User: The target is an archaeal cytidylate kinase.

Target sequence: MIITISGTPGSGKSTVAKAVAKEFKLKHYSAGDFMREMAAERGISLEELSKLAEEDISVDREIDARNKRLAKEDNFIIDSRLAFHFLPKAIKIFLKVNPKIAAKRIWKDIQDKKRMVEIFKSEKEVLGGILARQRSDVSRYKKYYNLDYLDEKNYDFVLDTSKLNLQESIEETLKFIRKKII

Starting minibinder: MKEPSPAFEDLMDEDFEDQLEEVLSKGSKNGNDDLKELAASFLLKFWKAYEKGDYKELRKLYFEFLKELKKRQ

Here is the predicted structure of the unmutated complex.
């Protein structure tokens, strides 16, 4: 069983992916895991690998080759926005959240009424950041991959987490997966 | 100058955001103002650099964040 989880900022994607991995005893892959594994295989630091990636097409080719090998593996969940494209036989899950709700969640986490200097000035500024991130993702993925990762037709299951807490999001995702494996 | 590797950049930027969100949540839940400040500061810088498409700044910020986070472990 191969599962991909994509999602928008603030959707809880990584936490849901880890809970799914635990429930079904799947290996969990993240974007960070791939980078750290690549650096380790080359015997270099992650920072050294990053510098190589600036001007060395072999890093891009290694990522492409790794994605092709991953498509032949089994029994994992991958926590990545674009993995649905590289893993056509996977169960493809998308977690979304209303950007205003995502901003509210993040604003609650950073708010500190005792501070004289604020890093973010308002919930509206947080919303601005989320929307700018999403616009940039859409533009970038169209340019490099000719993809729209927000197109819900890409996925087997789309969950709106705007009115769900994290545990509810986990349970709804687990229910869907259980139905697929029966 | 050649454009950076889009695939590696995507991995790095996704990991950066994932870690920022995780550290912010952990700082909030544990009442750790130092972690909250670290994550919030770098999240704002990340979003500004990402909007501009400034991938050299994004790399710099990512490794600065990892270094600052390591000091707190």
């Amino acid at each position: 069983m191969i599962i991909t989880i994509s999602g928008t900022p603030g959707s809880g994607k990584s936490t849901v992916a880890k809970a799914v991995a635990k429930e079904f005893k799947l290996k969990h892959y993240s974007a960070g895991d791939f980078m750290r594994e690549m650096a380790a295989e080359r015997g270099i630091s992650l920072e050294e690998l990053s510098k190589l990636a600036e001007e060395d097409i072999s890093v891009d080719r290694e990522i492409d080759a790794r994605n092709k090998r991953l498509a032949k593996e089994d029994n994992f969940i991958i926590d990545s926005r674009l993995a649905f494209h590289f893993l056509p036989k996977a169960i493809k899950i998308f977690l979304k959240v209303n950007p205003k709700i995502a901003a509210k969640r993040i604003w609650k986490d950073i708010q500190d009424k005792k501070r004289m200097v604020e890093i973010f000035k308002s919930e509206k500024e947080v919303l601005g950041g989320i929307l700018a991130r999403q616009r940039s993702d859409v533009s970038r993925y169209k340019k490099y991959y000719n993809l729209d990762y927000l197109d819900e037709k890409n996925y087997d299951f789309v969950l709106d987490t705007s009115k769900l807490n994290l545990q509810e999001s986990i349970e709804e995702t687990l229910k869907f997966i259980r139905k697929k494996i029966i | 100058m050649k454009e950076p590797s889009p695939a590696f950049e995507d991995l790095m930027d996704e990991d950066f955001e994932d870690q920022l969100e995780e550290v912010l949540s952990k700082g909030s839940k544990n009442g750790n103002d130092d972690l909250k400040e670290l994550a919030a500061s770098f999240l704002l810088k990340f979003w500004k650099a990402y909007e501009k498409g400034d991938y050299k700044e994004l790399r710099k910020l990512y490794f600065e964040f990892l270094k600052e986070l390591k000091k707190r472990q």

All structures and effects on binding here are computed predictions, not measurements.

The first trial gives the binder serine in place of Asp10, isoleucine in place of Leu43 and tryptophan in place of Phe63. The old residues contact the target's Arg140 and Tyr145; Phe120; and Leu46, Glu47 and Ser50, respectively. Which binds more tightly, variant or starting design?

Model: The starting design, by prediction. Both larger replacements keep their partners, but serine gives up the salt bridge to the target's Arg140, a possible cost.

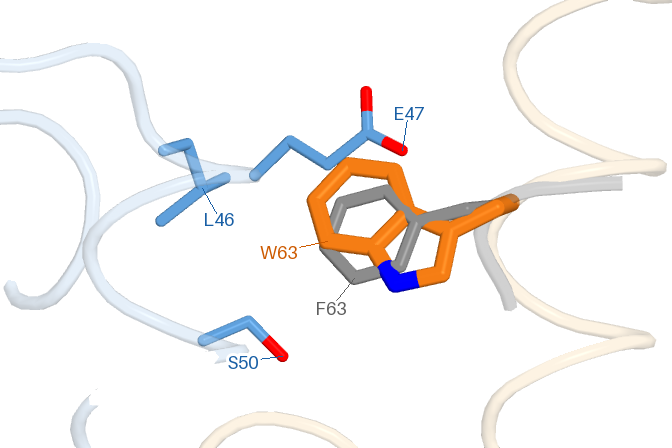
Tryptophan in place of binder Phe63 near Leu46, Glu47 and Ser50, with old side chains gray, new ones orange and target residues blue. Each close-up shows one of several predicted models, with close polar atoms joined by dashes; the description keeps to bonds found in a majority of the models.

User: Next come serine in place of Asp33, aspartate in place of Tyr50 and serine in place of Tyr62. On the target, Asp33 lies near Asp112, Tyr50 contacts Arg133, Ser136 and Asp137, and Tyr62 rests against Met35 and Leu46. Does the binder become less sticky?

Model: Yes, as modelled. The new aspartate pairs with the target's Arg133 and Arg140, but neither serine makes steady contact. Losing Tyr62's hydrophobic packing may matter.

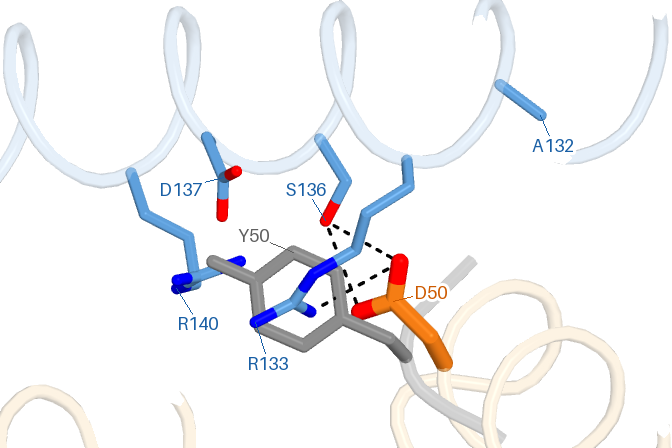
Aspartate in place of binder Tyr50, with target Arg133, Ser136, Asp137 and Arg140.

User: Take glutamine in place of Phe8, lysine in place of Ser25 and glutamate in place of Asp33. Phe8 nestles among six target residues, including Met35, Leu49 and Val59; Ser25 grazes Asp109, and Asp33 neighbors Asp112. Would the binder hold more firmly?

Model: No, about as firmly in the prediction. Glutamine keeps only the target's Met35 and Ala53, and the other changes add little. The contacts don't explain this tolerance.

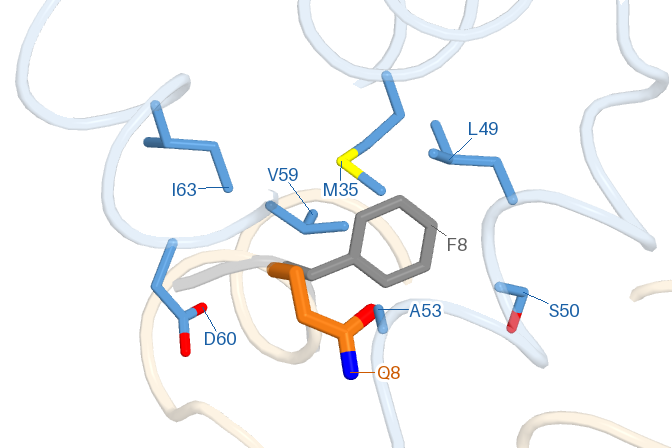
Glutamine in place of binder Phe8, with target Met35, Leu49, Ala53 and Val59.

User: Suppose we introduce phenylalanine in place of Asp10, valine in place of Glu17 and aspartate in place of Tyr50. These positions contact the target's Arg140 and Tyr145; Arg81 and Arg133; and Arg133, Ser136 and Asp137. Should we expect improvement?

Model: No, expect no meaningful difference. Valine loses both salt bridges, but phenylalanine lies against the target's Arg140, Tyr141, Tyr144 and Tyr145, and aspartate pairs with Arg133. Gains and losses may cancel.

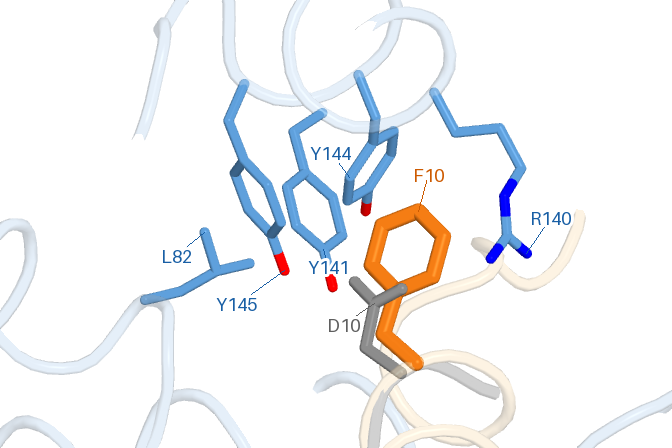
Phenylalanine in place of binder Asp10, with target Arg140, Tyr141, Tyr144 and Tyr145.

User: Consider valine in place of Pro4, lysine in place of Glu14 and aspartate in place of Glu21. Pro4 brushes the target's Ala53 and Glu54, Glu14 bonds with Lys13 and Arg81's backbone, and Glu21 with Gly10's backbone. Is binding tighter?

Model: No, predicted binding is weaker. Lysine pairs with the target's Asp79 but probably repels Lys13, and the shorter aspartate no longer reaches Gly10.

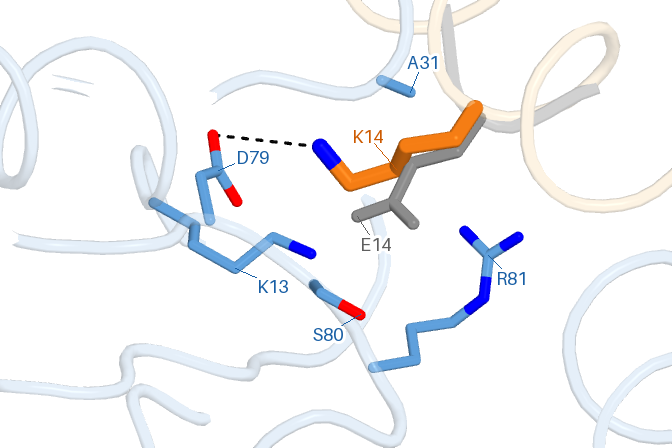
Lysine in place of binder Glu14, with target Lys13, Asp79 and Arg81.

User: Now tyrosine in place of Asp13, leucine in place of Ser41 and tryptophan in place of Phe63. The first two skim the target's Arg133 and Ile119; Phe63 meets Leu46, Glu47 and Ser50. Which binds better, variant or running best?

Model: The running best, computationally. Tyrosine settles against the target's Arg133, while tryptophan trades Leu46 for Lys51. Both trials with this tryptophan decline, so it may be too bulky.

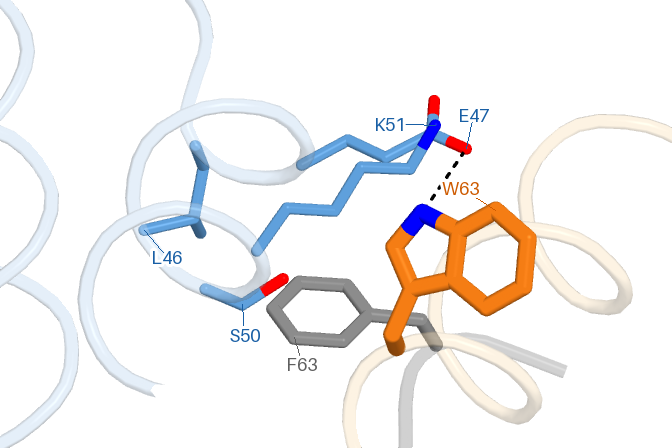
Tryptophan in place of binder Phe63, with target Leu46, Glu47, Ser50 and Lys51.

User: Try leucine in place of Glu17, asparagine in place of Asp18 and phenylalanine in place of Glu37. The originals form salt bridges with the target's Arg81 and Arg133; Lys13; and Arg115. Is the binder less sticky?

Model: Yes, in the prediction. Leucine touches the target's Arg133 and phenylalanine covers Arg115, Met116 and Ile119, but that packing apparently cannot replace the charge pairs lost together.

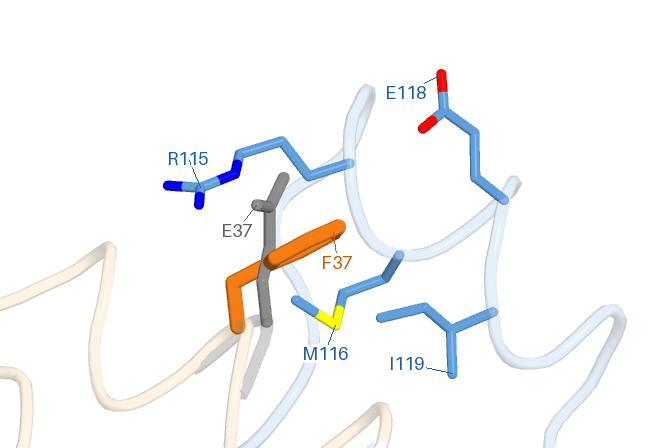
Phenylalanine in place of binder Glu37, with target Arg115, Met116 and Ile119.

User: What about tyrosine in place of Phe8, tyrosine in place of Leu24 and asparagine in place of Glu37? Phe8 fills the target's pocket around Met35, Leu24 contacts Asp109 and Ile110, and Glu37 pairs with Arg115. Would the grip be firmer?

Model: No, the modelled grip loosens. Tyr8 keeps the pocket contacts, but Tyr24 swaps packing for a hydrogen bond to the target's Asp109. The Arg115 salt bridge disappears again, perhaps contributing.

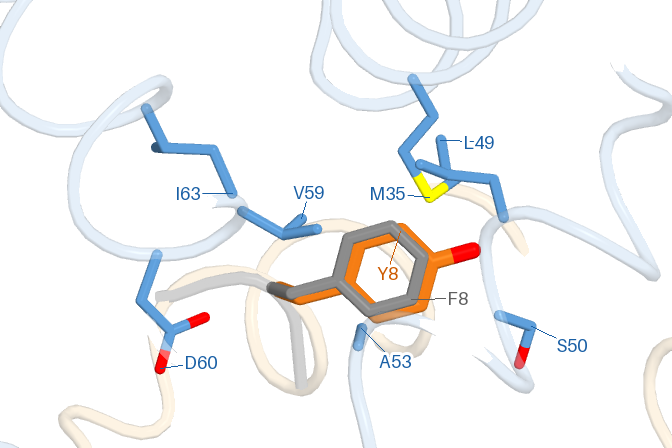
Tyrosine in place of binder Phe8, with target Met35, Val59, Asp60 and Ile63.

User: Suppose we use aspartate in place of Glu3, proline in place of Met12 and isoleucine in place of Tyr55. The old residues contact the target's Lys143 and Tyr144; Met35; and Arg140. Should we expect improvement?

Model: No, expect a large decline. Aspartate and isoleucine lose steady contact. Proline still touches the target's Met35 but, lacking a backbone NH, may distort the binder's first helix.

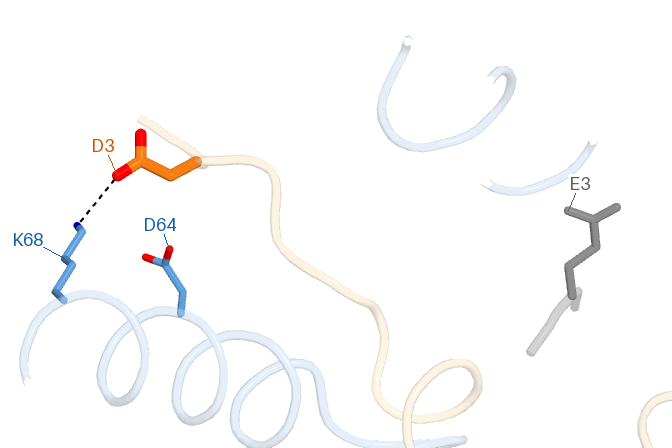
Aspartate in place of binder Glu3, with the old binder laid onto the new pose, near target Asp64 and Lys68.

User: Next are arginine in place of Lys36, tyrosine in place of Trp47 and leucine in place of Phe63. Lys36 grazes the target's Asp109 and Gln111; Trp47 contacts Phe120, Val126, Gly129 and Ile130; Phe63 meets Leu46, Glu47 and Ser50. Is binding tighter?

Model: Yes, it is predicted to be, and this becomes the running best. Arginine pairs with the target's Asp112 and lies against Ile110 and Met116. Tyrosine exchanges Val126 for Arg133, and leucine retains Glu47 and Ser50. Arginine's new contacts plausibly help, though no change is isolated.

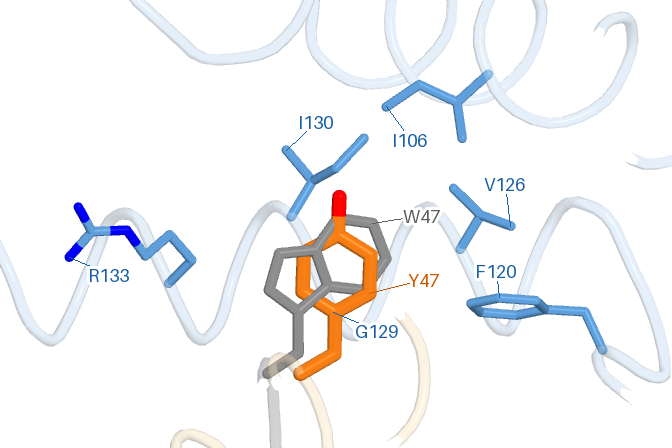
Tyrosine in place of binder Trp47, with target Phe120, Val126, Gly129, Ile130 and Arg133.

User: On that design, take serine in place of Glu9, lysine in place of Leu43 and arginine in place of Lys48. The originals engage the target's Arg140, Phe120 and Glu125, respectively. Which binds more tightly?

Model: The running best, by a wide predicted margin. Arginine moves to the target's Ile119 and Phe120, and both salt bridges vanish. The new lysine puts a charge against hydrophobic Ile106, which is probably costly.

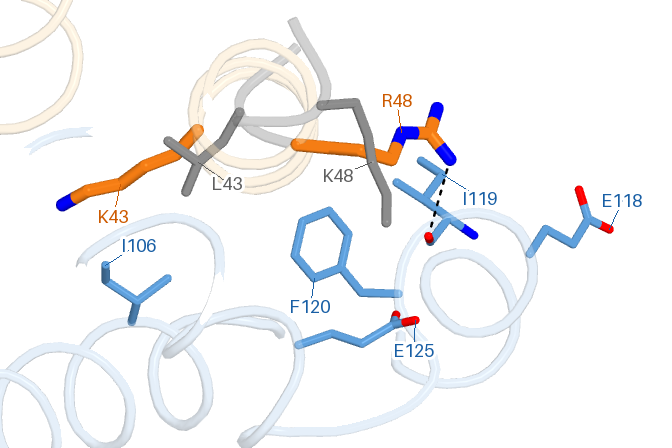
Arginine in place of binder Lys48 and lysine in place of Leu43, with target Ile106, Ile119, Phe120 and Glu125.

User: Consider glycine in place of Glu17, methionine in place of Leu44 and tyrosine in place of Phe46. These contact the target's Pro9, Arg81 and Arg133; Ile119 and Phe120; and Arg133. Is the binder less sticky?

Model: No, it is modelled as equally sticky. Glycine loses the salt bridges, perhaps offset by methionine also reaching the target's Glu125 and tyrosine hydrogen-bonding to Arg133.

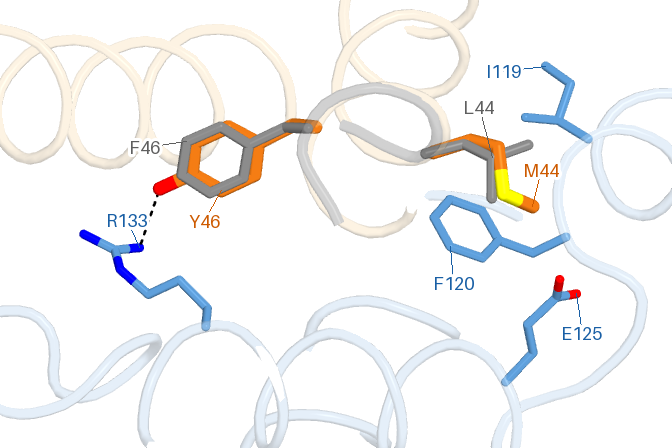
Methionine in place of binder Leu44 and tyrosine in place of Phe46, with target Ile119, Phe120, Glu125 and Arg133.

User: Now glutamine in place of Met1, alanine in place of Leu11 and lysine in place of Leu44. Met1 has no steady partner; Leu11 contacts the target's Ala31, Phe34, Met35 and Ile63, and Leu44 its Ile119 and Phe120. Would the binder hold more firmly?

Model: Yes, by prediction, making this the running best. Glutamine stays free and alanine keeps only the target's Met35. Lysine preserves the packing while bonding to Ile119's backbone and Glu125, so it may contribute, though the changes come together.

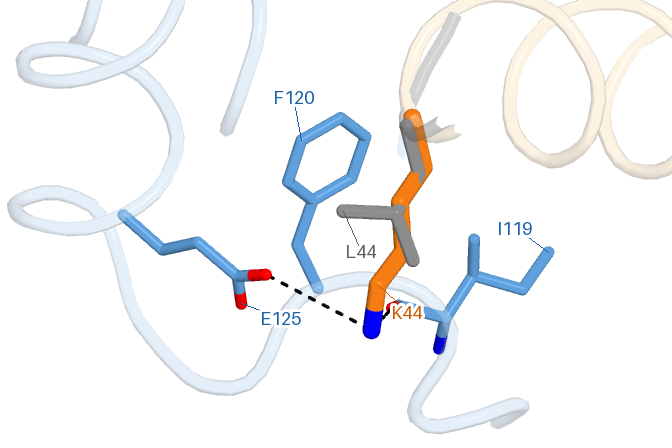
Lysine in place of binder Leu44, with target Ile119, Phe120 and Glu125.

User: Suppose we add tyrosine in place of Ser5, glutamine in place of Asp13 and threonine in place of Tyr47. The originals contact the target's Asp60; Arg140; and Phe120, Gly129, Ile130 and Arg133. Should we expect improvement?

Model: No, expect a decline. Tyr5 spreads over the target's Asp64, Tyr144 and Tyr145, and glutamine turns to Arg133. Threonine reaches only Gly129, suggesting that site wants a larger side chain.

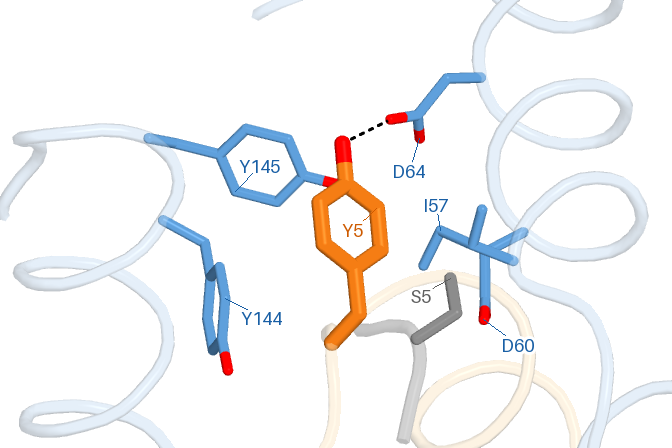
Tyrosine in place of binder Ser5, with target Ile57, Asp60, Asp64, Tyr144 and Tyr145.

User: Take arginine in place of Glu14, glutamate in place of Asp18 and aspartate in place of Glu21. Glu14 bonds with the target's Lys13 and Arg81, Asp18 with Lys13 and Ser14, and Glu21 with Gly10. Is binding tighter?

Model: No, predicted binding is far weaker. Glu18 keeps the target's Lys13, but arginine faces Arg81's positive charge and Asp21 loses Gly10. Repulsion and lost reach may both hurt; the changes at 14 and 21 never appear separately.

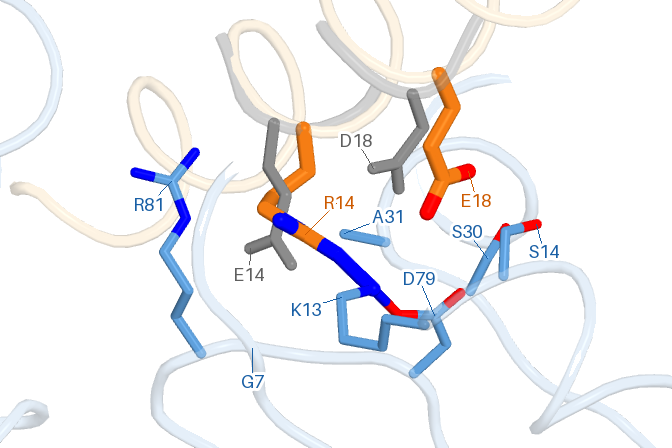
Arginine in place of binder Glu14 and glutamate in place of Asp18, with target Lys13, Ser14, Asp79 and Arg81.

User: Try glycine in place of Ser5, isoleucine in place of Asp13 and methionine in place of Tyr50. These contact the target's Asp60; Arg140; and Ala132, Arg133 and Ser136. Which binds more tightly, variant or running best?

Model: Neither; the predictions look equivalent. Glycine loses its hydrogen bond, isoleucine leans on the target's Arg140, and methionine keeps Arg133. New packing by the binder's Pro4 and Phe8 may compensate.

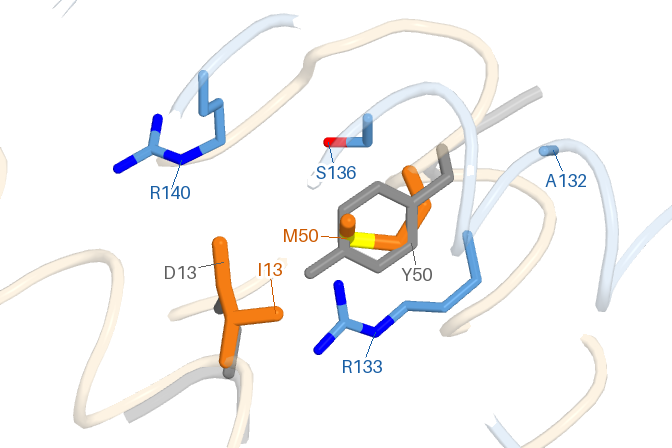
Methionine in place of binder Tyr50 and isoleucine in place of Asp13, with target Ala132, Arg133, Ser136 and Arg140.

User: Consider asparagine in place of Asp10, tyrosine in place of Lys44 and methionine in place of Phe46. The originals contact the target's Arg140 and Tyr141; Ile119, Phe120 and Glu125; and Arg133. Is the binder less sticky?

Model: No, equally sticky as computed. Asparagine hydrogen-bonds to the target's Arg140 and avoids repelling Asp137, methionine loses contact, and tyrosine keeps Ile119 and Phe120. The salt bridge to Glu125 therefore seems dispensable here.

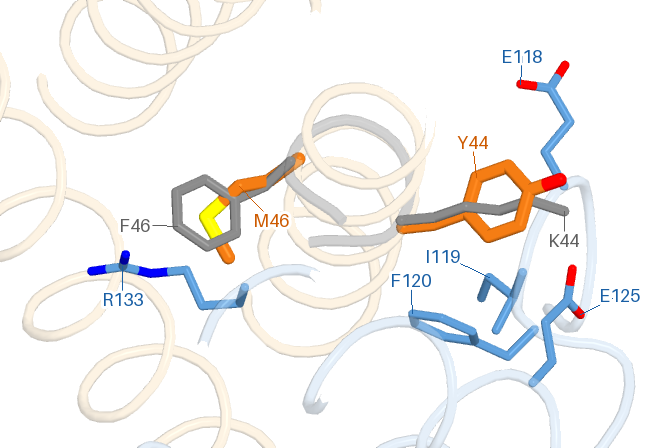
Tyrosine in place of binder Lys44 and methionine in place of Phe46, with target Ile119, Phe120, Glu125 and Arg133.

User: Which design is best overall, and what does this target want?

Model: The best carries Gln1, Ala11, Arg36, Lys44, Tyr47 and Leu63. It is predicted to bind better than the start, with a confidently modelled interface.

Final sequence: QKEPSPAFEDAMDEDFEDQLEEVLSKGSKNGNDDLRELAASFLKKFYKAYEKGDYKELRKLYLEFLKELKKRQ

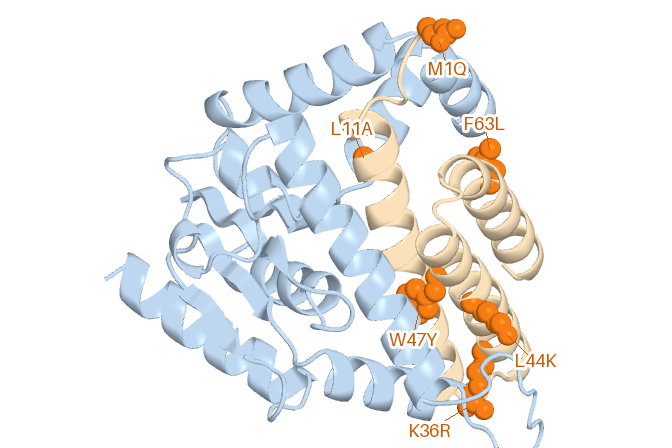
The whole final complex, target pale blue and binder pale orange, with side chains that differ from the start as orange spheres.

Because the changes come in groups, individual preferences are inferences. The predictions favor acidic binder residues at 14, 18 and 37, facing the target's Lys13 and Arg115, and glutamate at 21 to reach Gly10. Around the target's Phe120, they favor leucine at binder position 43, a long or bulky side chain at 44 and an aromatic ring at 47. Arginine at binder position 36 suits the target's Asp112, while binder Tyr62 and Leu63 cover the helix bearing the target's Leu46 and Glu47. Binder positions 10, 17 and 50 appear more forgiving.

The predictions disfavor variants with positive charge at binder positions 14 or 43, proline at 12, a small residue at 47 or tryptophan at 63, and those that shed several salt bridges at once.